Client: What is the target, and where does the binder sit on it?

Consultant: It is an SRPBCC family protein from Actinomycetota. The binder, a nanobody, is modelled against a largely helical patch and the nearby C-terminus.

Client: The target sequence is: MDIRVDVELPCAIDAVLPLINDLTQYPQWMGLVHAVVPEANNQAWQVELRGKIGPFARSKRLRMMQVETSEPHHVRFERQENDGRSHSVWVLDAQVTEVGSASTLNMTLHYGGRLFSNVVERALHDEIEASKQRLRELVAQ

The starting nanobody is: QLQLVESGGGLVQAGGSMRLSCAASRNIRYLQVGWHRQAPGKQRELVAKILYRSPTYADSVKGRFTISRDNTKNTVYLQMNSLKVEDTAVYYCAAYSYSENKYYWGQGTQVTVSS

Predicted structure:
């Protein structure tokens, strides 16, 4: 399942990069991301995802690692647990592009499990739209 | 180029309060800005930092120090309360630019806490 976060931002790329390239900054704007704690070696992050308001709220913890990318302003984080067990795939892939005085974020959240229920999918869509708005407000002057 | 100038340091009694200011030569709204300190014979350490609305504090200062900023003045503040002798250090304003992958530093201001 792929979740798109595509948004045009009325700002220079400098305003956007801190919020995208640093996983610890995501809780400021991405509502799905409740908390991010870097591991001592700064090679991985403990990420807590939290579902939306109501009876479907739940926490999910992921260990995420940044993987190498070749494009400027492109980051990719992949779930990599260190407990030897099989886990659902999670990938966050983000590209920031500057065109003139504006910036564009193209982000894909990939979940390798089964599809969410209709209720969960609707809640997720609403959270993504709210997250886009928070991002716009955060970078706007 | 970005210039950072600290002010507000000096001598204060233990238990007292002090506010540091850091004036920036240009808009710092998009930068991670903050304060580091270096006590004699020790390595420079983070005290507090902030990016947009997200502050982070060293454990040793949580609940006593507050970072804030006024973007209309390009200024960062550190309010230091309940000061201890071990807070004695040179305090440096810092700004990190993600797009340049570069730190900018002020020249430092001395804070001395007497018992």
């Amino acid at each position: 399942m792929d979740i798109r976060v595509d948004v045009e931002l009325p700002c220079a790329i400098d305003a956007v990069l801190p919020l995208i390239n640093d996983l610890t900054q995501y809780p400021q704007w991405m509502g799905l991301v409740h908390a991010v704690v870097p591991e001592a070696n700064n090679q991985a992050w403990q990420v807590e995802l939290r579902g939306k308001i109501g009876p479907f709220a739940r926490s999910k913890r992921l260990r995420m690692m940044q993987v190498e990318t070749s494009e400027p302003h492109h980051v990719r984080f992949e779930r990599q647990e260190n407990d030897g067990r099989s886990h659902s795939v999670w990938v966050l892939d983000a590209q920031v592009t500057e065109v003139g005085s504006a910036s564009t974020l193209n982000m894909t959240l990939h979940y390798g499990g089964r599809l969410f229920s209709n209720v969960v999918e609707r809640a997720l869509h609403d959270e993504i739209e709210a997250s886009k708005q928070r991002l716009r407000e955060l970078v706007a002057q | 180029q970005l210039q950072l100038v600290e002010s507000g340091g000096g001598l204060v009694q233990a238990g007292g309060s002090m506010r540091l200011s850091c004036a920036a030569s240009r808009n710092i709204r998009y930068l991670q800005v903050g304060w580091h300190r270096q006590a004699p014979g020790k390595q420079r350490e983070l005290v507090a930092k902030i990016l947009y609305r997200s502050p982070t504090y060293a454990d040793s200062v949580k609940g006593r120090f507050t970072i804030s900023r006024d973007n209309t003045k390009n200024t960062v503040y550190l309010q230091m309360n309940s000061l201890k002798v071990e807070d004695t250090a040179v305090y440096y304003c810092a700004a990190y630019s993600y797009s340049e992958n570069k730190y900018y530093w002020g020249q430092g201001t001395q804070v001395t806490v007497s018992s």

How should I read the results?

Consultant: Every structure here is computed, so each binding effect is a prediction rather than a measurement. Numbering runs sequentially along each chain, without an antibody scheme.

Client: Is Y52M, in the binder's CDR2, bad news for binding?

Consultant: Yes, it is predicted to be. Y52 hydrogen-bonds to the target's A15 backbone and rests against L19 and L138, whereas methionine only grazes Q25. The neighbouring binder backbone also loses its hydrogen bonds to target Q28.

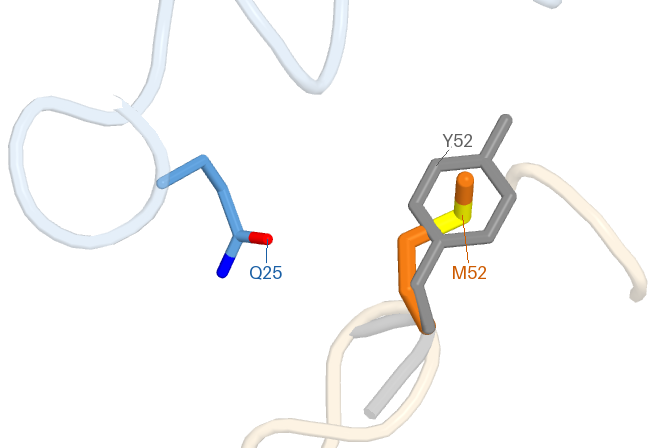
Y52M near target Q25, with the old side chain gray, the new one orange and target residues blue. These views use one predicted model apiece and draw its polar contacts as dashes; the text counts only contacts that most of the models share.

Client: How does R29Q, in CDR1, affect the favourability of binding?

Consultant: Predicted favourability goes down. R29 hydrogen-bonds to the target backbone at L138 and A140 and touches Q141. Glutamine bonds only to the Q141 backbone, so arginine's reach and charge may suit this chain end better.

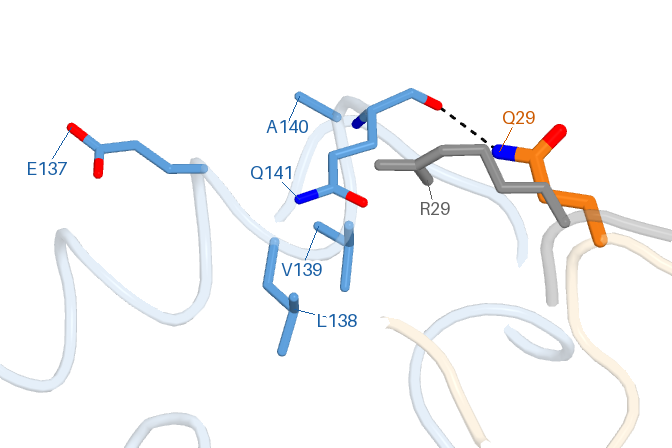
R29Q beside target residues E137 to Q141.

Client: Does L51S in CDR2, with S99Q in CDR3, improve binding?

Consultant: No, predicted binding worsens. L51 lies against target P18 and Q25; serine gives up that packing, and its backbone bonds to Q25 instead of Q28. Q99 trades a hydrogen bond to target D14 for contact with L17 and H73. Either mutation could be responsible.

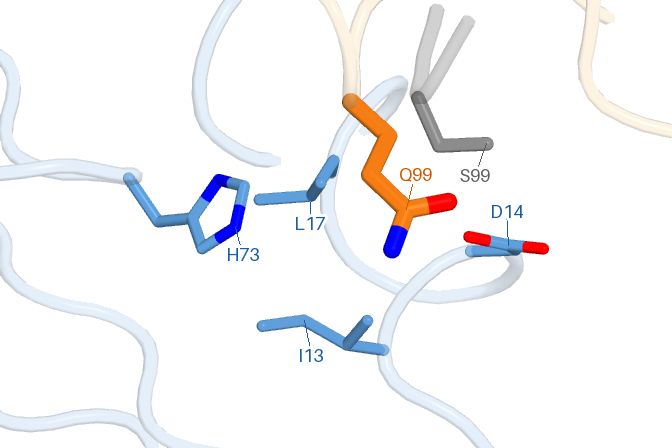
S99Q with target I13, D14, L17 and H73.

Client: Suppose R29A and Y52W were present. Would this be a poorer binder?

Consultant: Yes, a far poorer one in the prediction. No reliable pose emerges for this variant, so contacts cannot explain it. Alanine cannot make arginine's bonds to the target's tail, and tryptophan may be too bulky for the tyrosine's place.

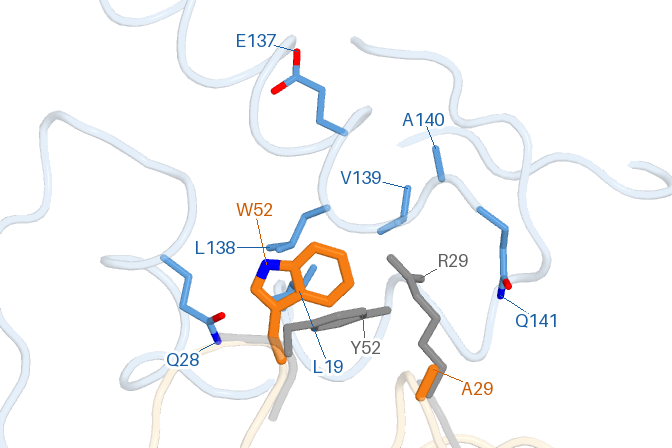
R29A and Y52W with target L19, Q28 and E137 to Q141.

Client: Does R29F, with Y98I in CDR3, reduce the binder's hold?

Consultant: Yes, the predicted hold is greatly reduced, and the binder's placement becomes uncertain. Besides R29, this variant removes a tyrosine that sits against target P18 and hydrogen-bonds to D22.

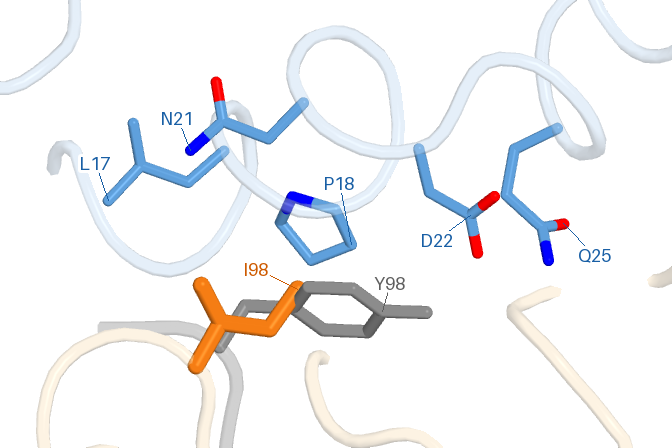
Y98I with target L17, P18, N21, D22 and Q25.

Client: Can you tell me whether Y98I alone improves or worsens binding?

Consultant: It sharply worsens predicted binding, again with no dependable pose. This mutation is damaging even with the binder's R29 intact, perhaps because branched isoleucine cannot cover the target helix as a flat ring does.

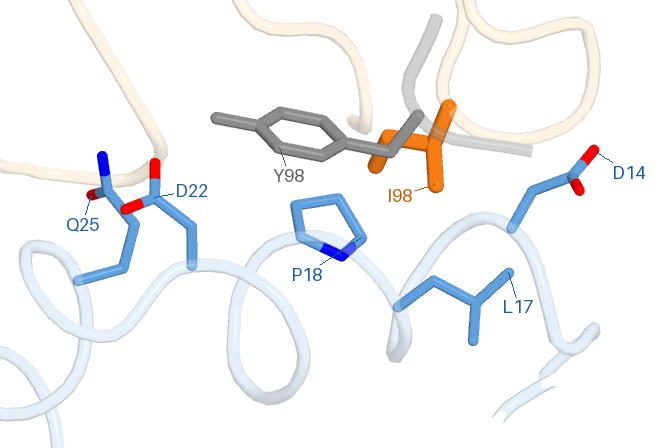
Y98I with target D14, L17, P18, D22 and Q25.

Client: Is L51V bad news for binding?

Consultant: No, the prediction is good news, and this becomes the best design so far. Valine keeps contact with target Q25 but leaves P18 and Q28, while the binder's Y52 gains P18 and loses L138. A smaller, still hydrophobic side chain may let the loop settle better.

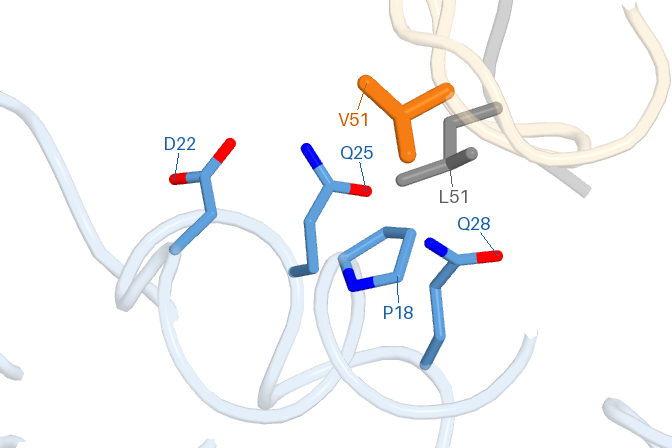
L51V with target P18, D22, Q25 and Q28.

Client: With V51 carried forward, how do Y30F in CDR1 and V51E affect favourability?

Consultant: It is computed to fall steeply, with no trustworthy pose. Y30, which lies against target D14 and A15, loses only its hydroxyl. V51E puts a negative charge near target D22, a plausible but unproven cause.

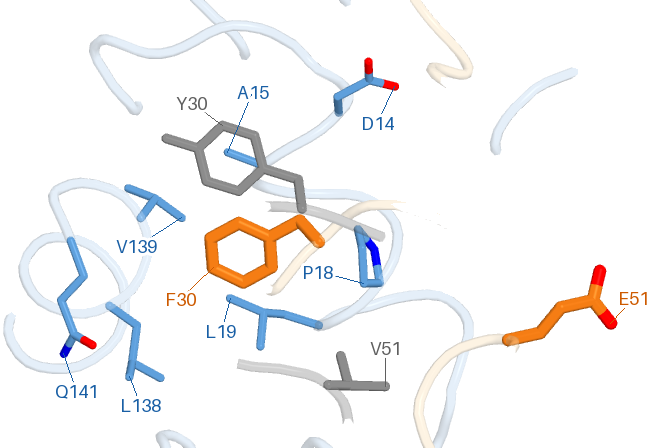
Y30F and V51E with target D14, A15, P18 and L19.

Client: Do Y52L and S99R improve binding?

Consultant: Yes, predicted binding improves, and both join the best design so far. Where serine hydrogen-bonds to target D14, arginine forms salt bridges with both D14 and E98, matching an acidic patch. L52 loses the bond to target A15 but keeps hydrophobic contact with P18 and L19. Elsewhere, binder Y30 gains target P18, S54 bonds to Q25, and Y98 leaves D22. Neither mutation can take sole credit.

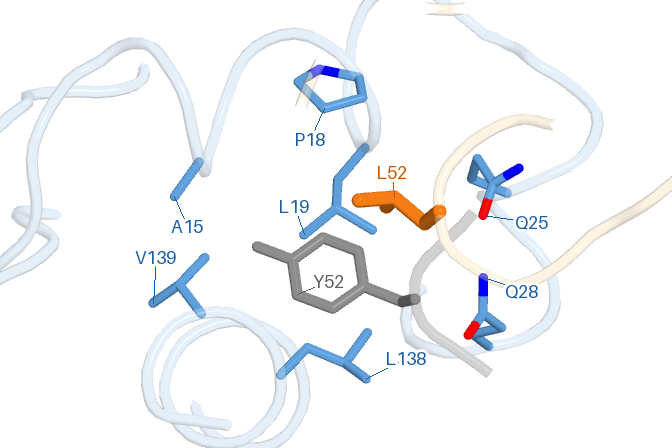
Y52L with target A15, P18, L19 and Q25.

Client: Suppose that design carried Y30L and R99H. Would it be a poorer binder?

Consultant: Yes, it is expected to be much poorer. L30 still touches target D14 and A15 but misses P18. Histidine hydrogen-bonds to target D14 and touches H73, yet it is shorter and mostly uncharged, and the salt bridges disappear.

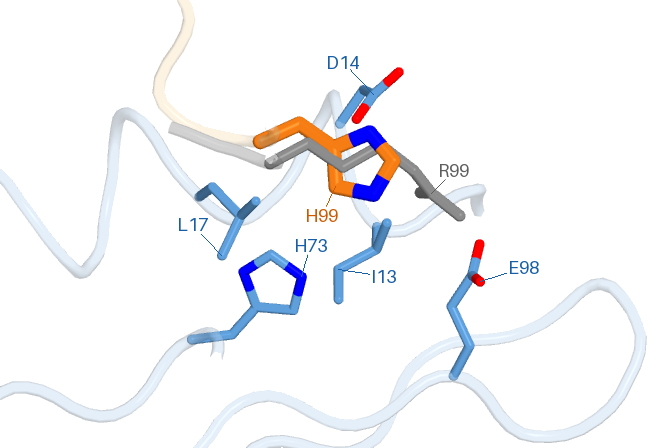
R99H with target D14, H73 and E98.

Client: Do Y30T and R99Q reduce the hold?

Consultant: Yes, the modelled hold is far weaker. The small T30 reaches only target D14, and neutral Q99 rests on L17 without salt bridges. Binder Y98 regains its bond to target D22 while losing N21, which apparently does not compensate.

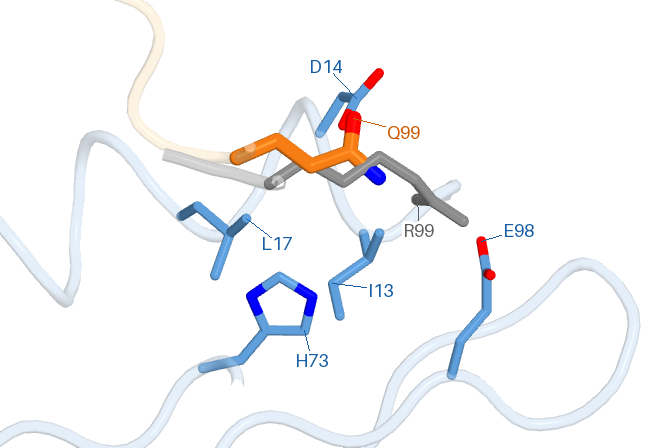
R99Q with target D14, L17 and E98.

Client: Do V51Y and S54K, both in CDR2, improve or worsen binding?

Consultant: They worsen predicted binding greatly. V51 touches target Q25 and S54 hydrogen-bonds to it. Larger side chains might crowd that spot, but there is no credible pose to confirm it.

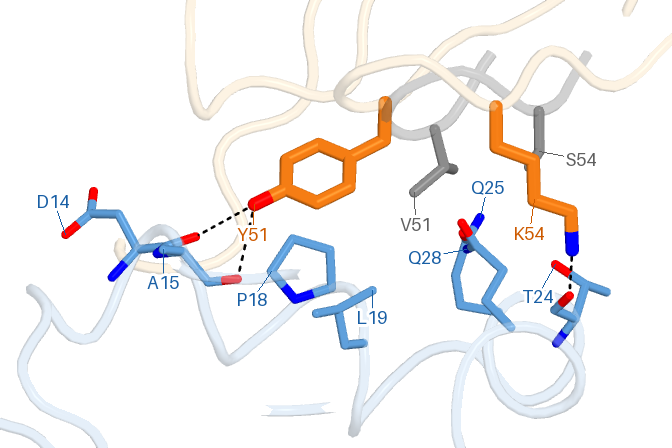
V51Y and S54K with target P18, T24, Q25 and Q28.

Client: Are Y30R and R99S bad news for binding?

Consultant: Yes, very bad news in the prediction, and the variant cannot be placed with any certainty. It gives up both the ring that lies on target D14, A15 and P18 and the charge that pairs with target D14 and E98. An arginine at binder position 30 seems unable to make up for those losses.

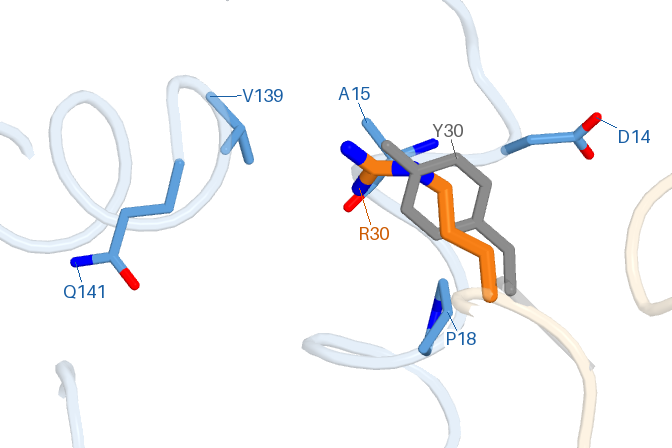
Y30R with target D14, A15, P18, V139 and Q141.

Client: How is the favourability of binding affected by S54V and Y98F?

Consultant: It is predicted to go up, and both mutations enter the best design so far. V54 replaces the hydrogen bond to target Q25 with packing, and binder R53 gains a bond to target Q141. F98 covers target L17, P18 and N21 just as tyrosine does, suggesting that the hydroxyl is dispensable here. The two mutations' shares cannot be separated.

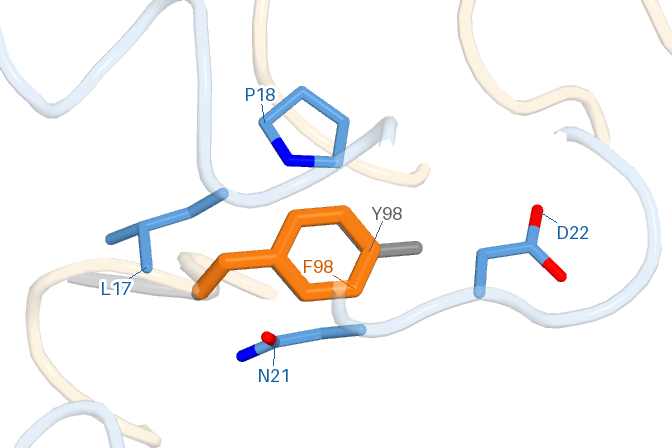
Y98F with target L17, P18, N21 and D22.

Client: Does R53Q, in CDR2, improve binding?

Consultant: No, it is roughly neutral in the prediction, so R53 stays. Arginine hydrogen-bonds to target Q141, while glutamine only brushes Q28 and Q141. That bond therefore appears to contribute little.

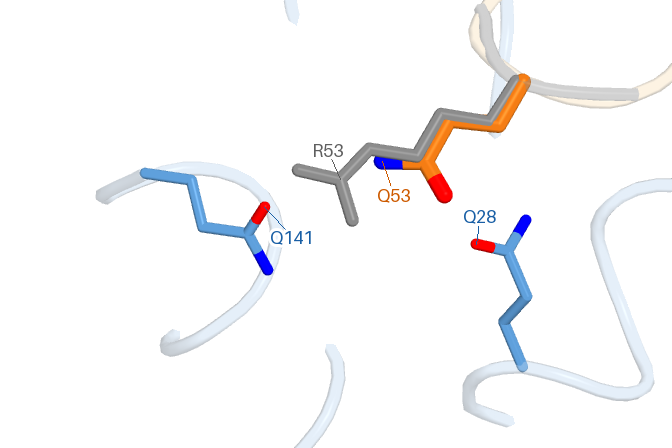
R53Q with target Q28 and Q141.

Client: Suppose R29L and F98L were present. Would the binder become a poorer one?

Consultant: Yes, it is computed to be far poorer, with no settled pose to inspect. Leucine's side chain cannot replace the hydrogen bond from R29 to the target's Q141 backbone, and F98L removes the ring lying over target L17, P18 and N21. This echoes Y98I, although either mutation could contribute.

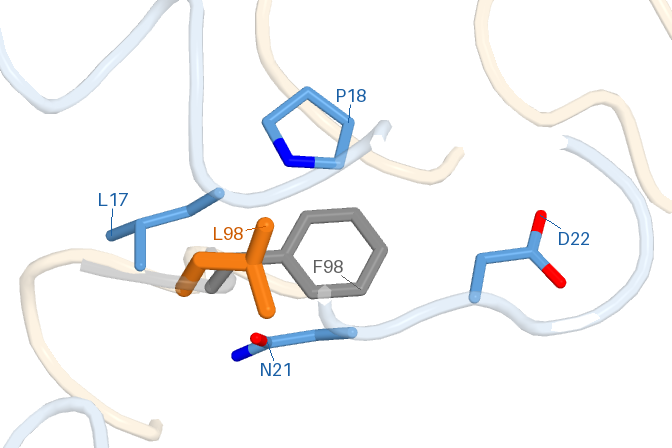
F98L with target L17, P18, N21 and D22.

Client: Do Y30F and L52M reduce how well the binder holds on?

Consultant: No, the predicted hold is about the same, and neither is carried forward. F30 keeps tyrosine's contacts with target D14, A15 and P18, suggesting that the ring matters more than the hydroxyl. That also points toward V51E as the likelier problem in the earlier Y30F variant. M52 stays on target P18 while exchanging L19 for Q25.

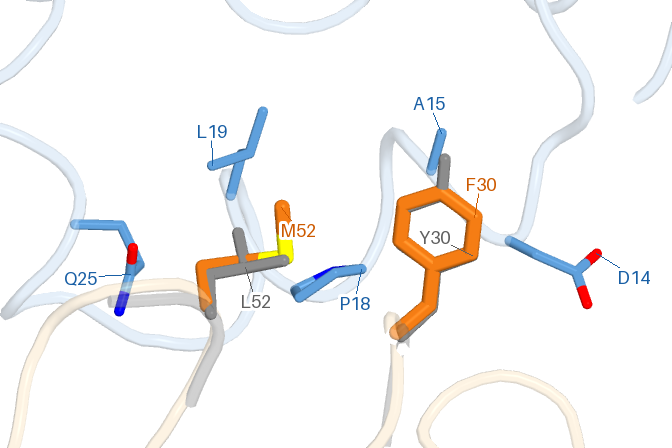
Y30F and L52M with target D14, A15, P18, L19 and Q25.

Client: Which design comes out best overall?

Consultant: The one carrying L51V, Y52L, S54V, Y98F and S99R. It is predicted to bind far better than the start, with a confidently modelled interface.

Its sequence is: QLQLVESGGGLVQAGGSMRLSCAASRNIRYLQVGWHRQAPGKQRELVAKIVLRVPTYADSVKGRFTISRDNTKNTVYLQMNSLKVEDTAVYYCAAYSFRENKYYWGQGTQVTVSS

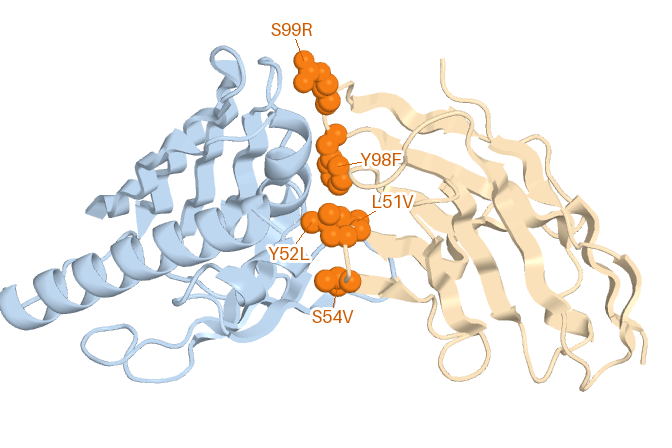
The whole final complex, with the target pale blue, the binder pale orange and the side chains that differ from the start as orange spheres.

Client: So what does this target want from a binder?

Consultant: The predictions favor hydrophobic cover around target P18, flanked by arginines. Binder position 98 needs an aromatic ring over target L17, P18 and N21, and position 30 does best with another over D14, A15 and P18. Arginine at 99 pairs with the target's acidic D14 and E98, while arginine at 29 reaches the backbone of its C-terminus.

In CDR2, they favor compact valines at 51 and 54 beside target Q25, and leucine at 52 against P18 and L19. Methionine at 52 depends on context, hurting the starting design but tolerated later alongside Y30F. Position 53 accepts glutamine about as well as arginine.

The clearest things to avoid are an aliphatic side chain at 98 and losing the arginine at 29. On the evidence of paired mutations, the predictions also disfavor removing the ring at 30 or the charge at 99, and placing a polar, charged or bulky residue at 51.